A single glutamine stands out in this binding site: it sits in a target helix, where side chains from two helices of the starting binder converge on it. The target is a bacterial protein with an ArsR-type helix-turn-helix (HTH) domain, and the binder is a helical minibinder of 71 residues. All structures and binding effects described here are computed, and none is measured.

Target sequence: MEEIKYEEEITDLADLFKIFGDSTRLKILYVLMKKEKNVTEITDDLNMTQSAVSHSLRILKTNKLVSARREGKAVYYSLADDHVKTIIAMGKEHIEED

Starting binder sequence: HMSAKEEYDYYKDIFENNDLSEEGLRDLSQEINVVKFDFEDSDDEEDKYIKDKLDELIDDINERRRRLRQQ

Computed backbone of the complex, before any changes:
């Protein structure tokens, strides 16, 4: 029982880190750390194709790392919660150490 | 209630048959992204195909925007 739940937790955590471990997805999360942005702003900021950004946003949203909301004539994306922001900030702090 | 195909045809016509400014093209791209959002959860194979076509259309729009910004 406890061993099965432990293995499931490790697998789920590993899967989560795999989502972060893609350069395109991480770039998207990074630009969203400052404020929410619509898809056009993300593609412009990253100088990437619509297809690549759209695909990555779908994966991020499915894995609950970003949220989307419709406001008027645009769809805005933001980090899903402060935990996502904290994970990225801690990773950045670690690589900048020393 | 337009179908995904009708939405594609509508926006493709606007893009091809109008001399839009960079700002107008940016607005068009944003409108297409709203359309794509409305079909996000559809499992219909035609809708999935049209979403891919809308992405291609947006890429064409953004290429023209880049050319206009370089003038």
């Amino acid at each position: 029982m406890e061993e099965i739940k432990y293995e499931e937790e490790i697998t789920d955590l590993a899967d989560l880190f795999k989502i972060f471990g893609d350069s395109t997805r991480l770039k998207i999360l990074y630009v969203l750390m400052k404020k929410e942005k619509n898809v056009t702003e993300i593609t412009d900021d990253l100088n990437m194709t619509q297809s690549a950004v759209s695909h990555s946003l779908r994966i991020l949203k499915t894995n609950k790392l970003v949220s989307a909301r419709r406001e008027g004539k645009a769809v805005y994306y933001s980090l899903a919660d402060d935990h996502v922001k904290t994970i990225i900030a801690m990773g950045k702090e670690h690589i900048e150490e020393d | 209630h337009m179908s995904a195909k009708e939405e594609y045809d509508y926006y493709k016509d606007i893009f091809e048959n109008n001399d839009l400014s960079e700002e107008g093209l940016r607005d068009l791209s944003q409108e297409i992204n709203v359309v794509k959002f409305d079909f996000e959860d559809s499992d219909d194979e035609e809708d999935k195909y049209i979403k891919d076509k809308l992405d291609e259309l947006i890429d064409d729009i953004n290429e023209r925007r880049r050319r206009l910004r370089q003038q």

That glutamine is Q50. The site also takes in helical residues such as T40 and K61, and a stretch of strand and loop from A68 to Y77. The binder faces it mainly with its second and third helices. Each step is compared with the reference, meaning the best design so far, which at first is the starting sequence.

We begin with Q30S, in the binder's second helix, and predicted affinity turns out far lower. Q30 only grazes target N38, T40 and K73, yet with serine the complex has no dependable pose. Such faint contacts do not explain so large a loss, although serine may be too short to occupy the space.

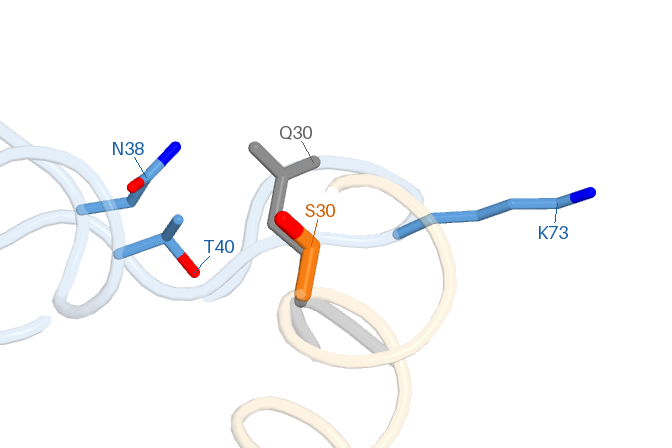
Q30S overlaid on the reference pose near target N38, T40 and K73, with the old side chain gray, the new one orange and target residues blue. Here and below, any dashes link polar atoms that lie close in one sampled model; a bond that most other predictions lack is treated as absent in the text.

The S29A variant, one position earlier, is predicted to underperform the reference. Binder S29 hydrogen-bonds to target T40, and alanine lacks the hydroxyl to do so. No reliable pose emerges, so the missing bond is a plausible cause, in this sequence at least.

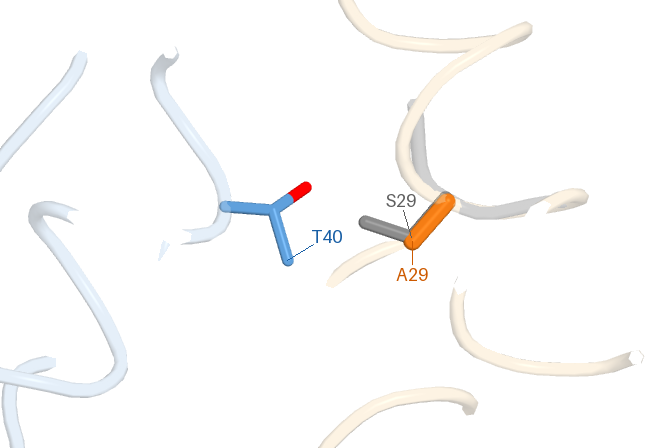
S29A overlaid on the reference pose beside target T40.

N33V, also in the second helix, greatly weakens predicted binding. Binder N33 rests against target V39 and hydrogen-bonds to Q50. Valine offers a nonpolar surface but no side-chain hydrogen bond, and it branches close to the backbone. Either feature could be why the model cannot place this variant with confidence.

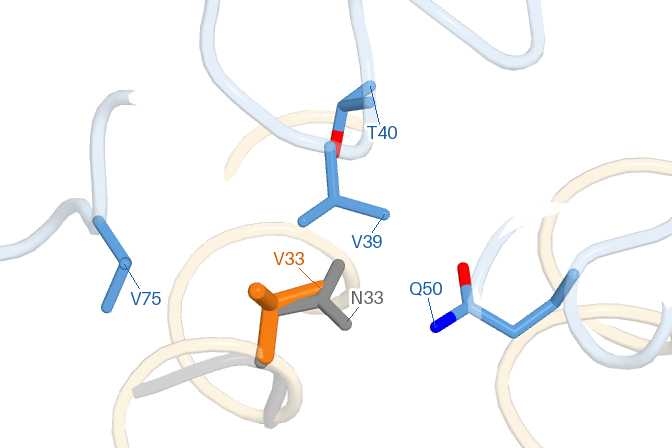
N33V overlaid on the reference pose among target V39, T40, Q50 and V75.

With E40R, the binder is likely far looser than the reference. Binder E40, in the loop after the second helix, lies against target K61 and forms a salt bridge with it. Arginine presumably turns that attraction into repulsion, with target R58 also nearby, and the pose becomes uncertain.

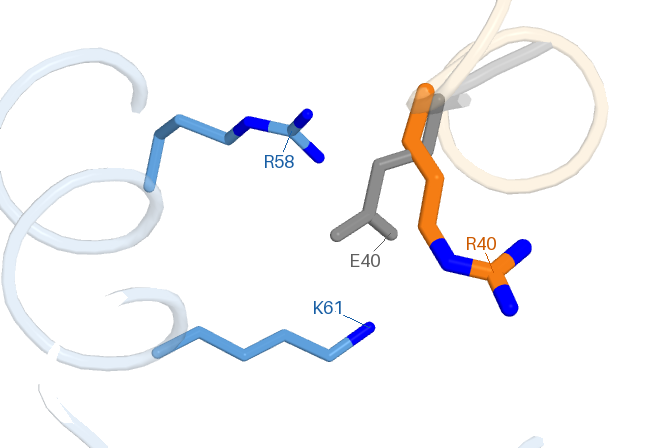
E40R overlaid on the reference pose near target R58 and K61.

Following Q30N, the modelled complex shows much improved binding. Asparagine keeps the amide of glutamine on a chain one carbon shorter. Where Q30 made only glancing contact, N30 hydrogen-bonds to target T40 and packs against A74, while binder E31 settles against target K73. The shorter reach seems to put the amide where it can be used, and this variant becomes the reference.

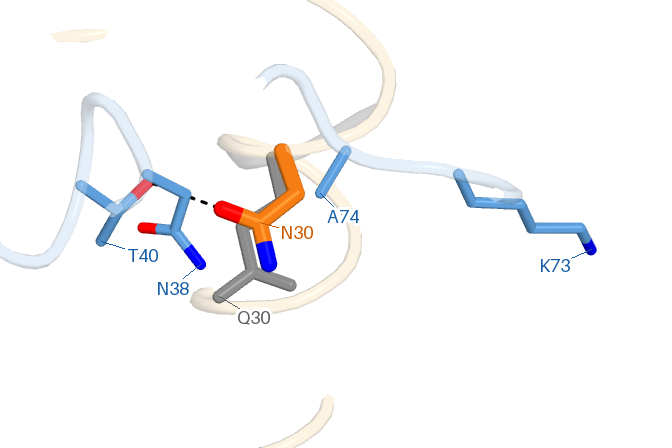
Q30N with target N38, T40, K73 and A74.

The next step combines F37W and E40A, and computed binding strength seems far lower than for the reference. Binder F37, in the second helix, lies on target A68, R70 and V75. Binder E40 now has salt bridges to both R58 and K61, plus a backbone hydrogen bond with R58. The mutations enlarge the ring and remove the charge, leaving no trustworthy pose, and this step cannot apportion the loss.

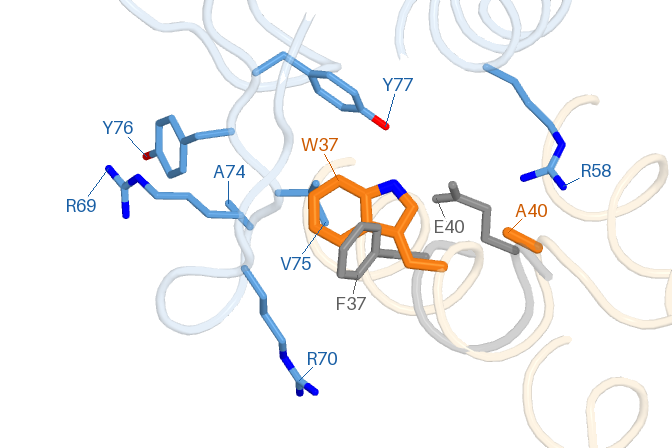
F37W and E40A overlaid on the reference pose near target R58, R70, V75 and Y77.

Predicted affinity following N30W with F37E turns out far lower. Tryptophan puts a large ring where the small amide met target T40 and A74. Glutamate puts a charge where phenylalanine covered a largely nonpolar patch, and R70 is no guarantee of compensation. The binder finds no convincing placement, and either mutation could be responsible.

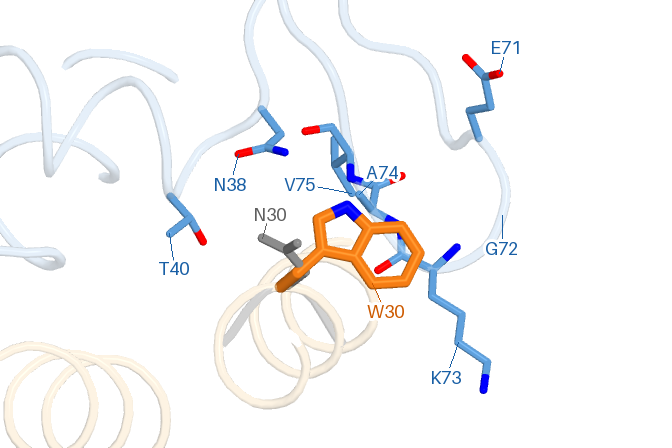
N30W overlaid on the reference pose near target N38, T40, K73 and A74.

The variant pairing S29A with D38E, both in the second helix, is predicted to outperform the reference. A29 gives up the hydrogen bond to target T40 and just brushes it, E38 keeps the salt bridge that D38 made with target R70, and binder E31 loses its packing on K73. These contacts do not account for a gain. The longer glutamate may reach R70 more comfortably, both new residues favor helices, and N30 may now make the serine's bond dispensable. S29A alone did worse in the starting sequence, but the background has changed, so neither mutation can take the credit. Both are carried forward.

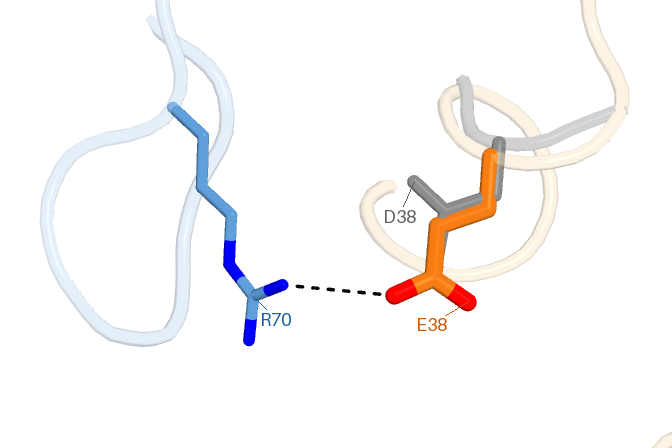
D38E with target R70.

D55Y, in the binder's third helix, sharply weakens predicted binding. D55 hydrogen-bonds to target Q50 and fits against Q50 and S51. Tyrosine is uncharged and much larger, so it probably crowds this spot while giving up the carboxylate's bond. The model yields no credible pose.

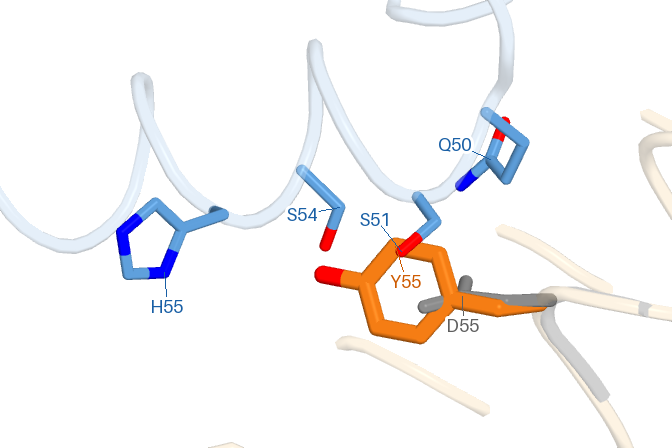
D55Y overlaid on the reference pose near target Q50, S51, S54 and H55.

With R26K and E31L together, the binder is likely much looser than the reference. Both positions are in the second helix, where R26 skims target T40 and E31 skims K73. Lysine keeps the positive charge, whereas leucine removes a negative one near the target's lysine. That might matter, but these light contacts say little about why the pose becomes unreliable.

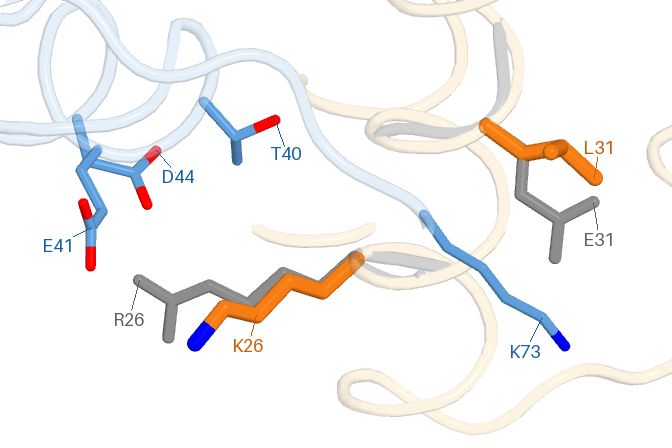
R26K and E31L overlaid on the reference pose near target T40, E41, D44 and K73.

Following R26D and N30V, the modelled complex shows severely impaired binding and no settled pose. Aspartate replaces a lightly engaged arginine and brings negative charge near target E41 and D44. Valine cannot make the hydrogen bond from binder position 30 to target T40. Both are reasonable suspects, and the step does not separate them.

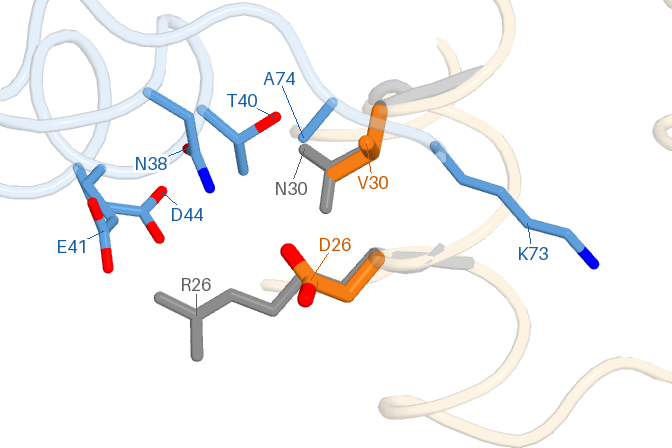
R26D and N30V overlaid on the reference pose near target N38, T40, E41, D44 and A74.

Computed binding strength for F37W on its own seems far lower than for the reference. The packing of phenylalanine on target A68, R70 and V75 gives way to an uncertain pose, so this mutation needs no help from E40A to do harm. Since tryptophan is also aromatic, the patch appears to be selective for size and shape.

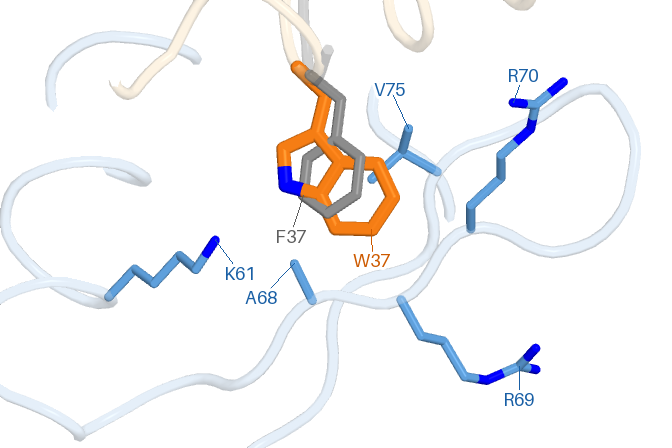
F37W overlaid on the reference pose near target K61, A68, R70 and V75.

Predicted affinity following N33H turns out far lower. Histidine can form hydrogen bonds, but its ring is bulkier than the amide that fits against target V39 and bonds to Q50, and the complex cannot be placed reliably. Taken with the valine result, this suggests that the position needs both the polarity and the compact shape of asparagine.

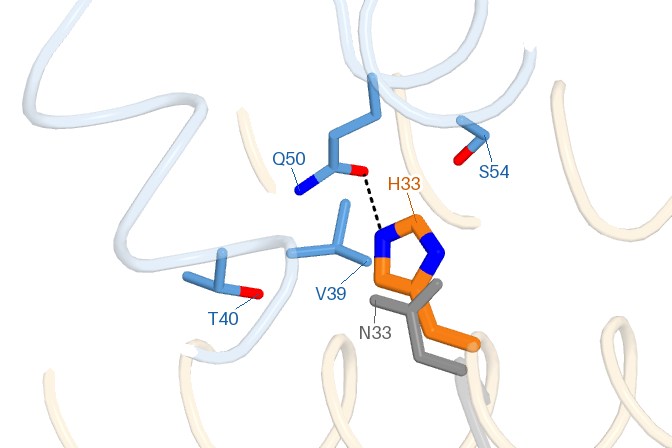
N33H with target V39, T40, Q50 and S54.

The N30T variant is predicted to underperform the reference by a wide margin, with no well-defined pose. Threonine is small and polar, but its hydroxyl sits close to the backbone and may not reproduce the bond to target T40 while packing on A74. With serine apparently too short and glutamine too long, reach looks important here.

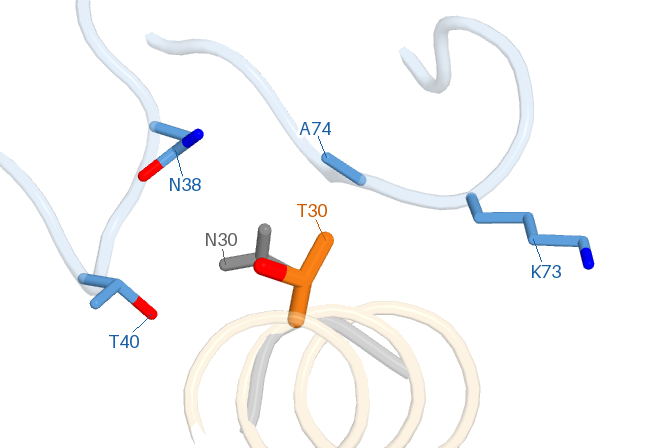
N30T overlaid on the reference pose near target N38, T40, K73 and A74.

R26Y in the binder strengthens predicted binding. Arginine made only passing contact with target T40, whereas tyrosine packs against it and hydrogen-bonds to N38. Binder E31 also regains its packing on target K73. A flat ring tipped with a hydroxyl seems well suited to this edge of the site, offering both surface and a polar partner. The mutation joins the reference.

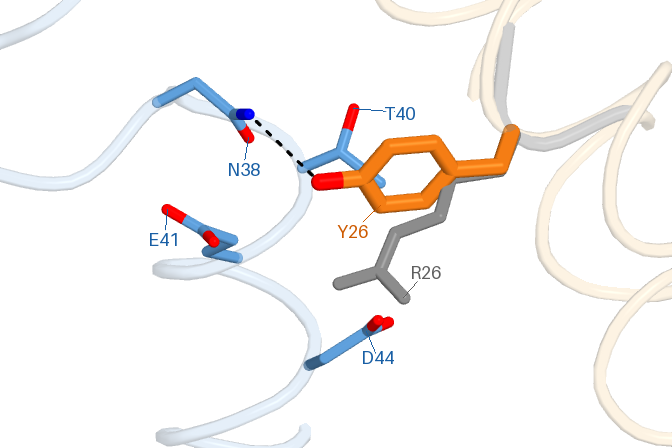
R26Y with target N38, T40, E41 and D44.

With D55N, the binder is likely looser than the reference. Asparagine is nearly the same size as aspartate and still packs on target Q50 and S51, but the hydrogen bond to Q50 disappears. Shape alone therefore seems insufficient, probably because the charged carboxylate is the better acceptor for the glutamine's amide.

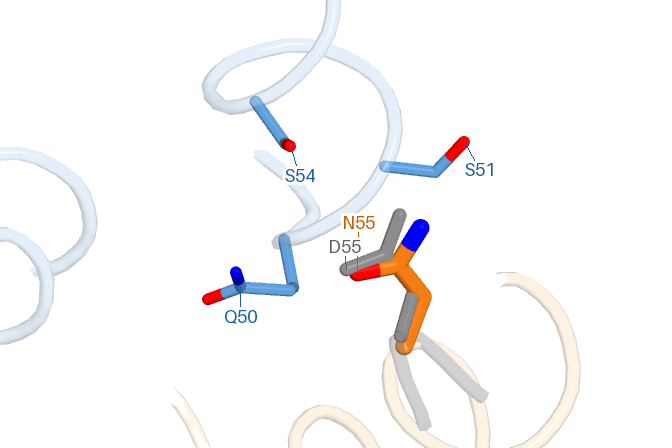
D55N with target Q50, S51 and S54.

Following E31D, the modelled complex shows impaired binding. Binder E31 lies against target K73, while the shorter aspartate scarcely reaches it. The charge is the same, so the loss probably reflects length, or the lower helix propensity of aspartate.

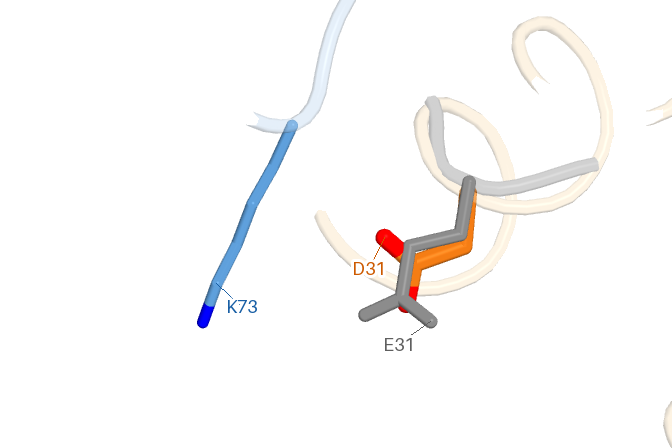
E31D with target K73.

Computed binding strength for L54M seems about level with the reference. Neither leucine nor methionine at this position in the binder's third helix keeps a lasting contact with the target, which fits a neutral exchange of similar nonpolar residues. The reference keeps its leucine.

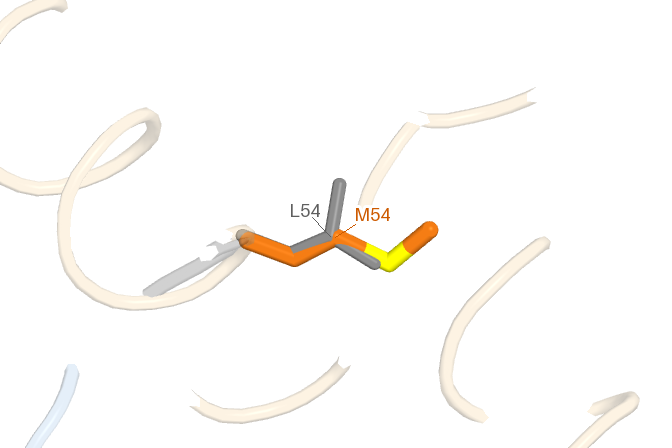
L54M, with no target residue close enough to be drawn.

The best design overall carries R26Y, S29A, Q30N and D38E. It is predicted to bind far better than the starting design, and its interface is modelled with confidence.

Final binder sequence: HMSAKEEYDYYKDIFENNDLSEEGLYDLANEINVVKFEFEDSDDEEDKYIKDKLDELIDDINERRRRLRQQ

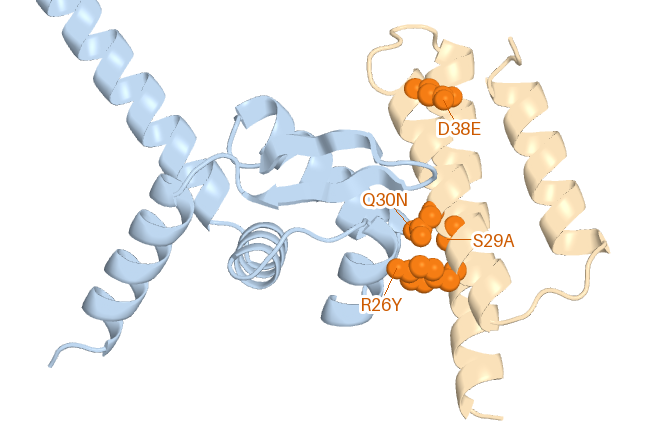
The whole final complex, with the target pale blue, the binder pale orange and the side chains that differ from the start as orange spheres.

The predictions favor a binder that meets this target with closely sized side chains along its second helix. Around target N38, T40 and A74, they favor tyrosine at binder position 26 and asparagine at 30, each combining a hydrogen bond with packing. Target Q50 is best served by the compact amide of binder N33 and the carboxylate of D55, and the patch at A68, R70 and V75 by phenylalanine at 37.

The target's basic residues are matched by binder glutamates: E31 against K73, E38 with R70 and E40 with K61. Alanine at 29 is supported only in the company of N30 and E38. Binder V34, K36, I58 and D59, along with the salt bridges from R65 and R69 to target D44, complete the modelled interface but remain untested.

The predictions argue against larger rings at binder positions 33, 37 and 55, valine at 33, serine or threonine at 30, and a positive charge at 40. Even conservative changes call for care, since shortening E31 or neutralizing D55 is expected to cost affinity.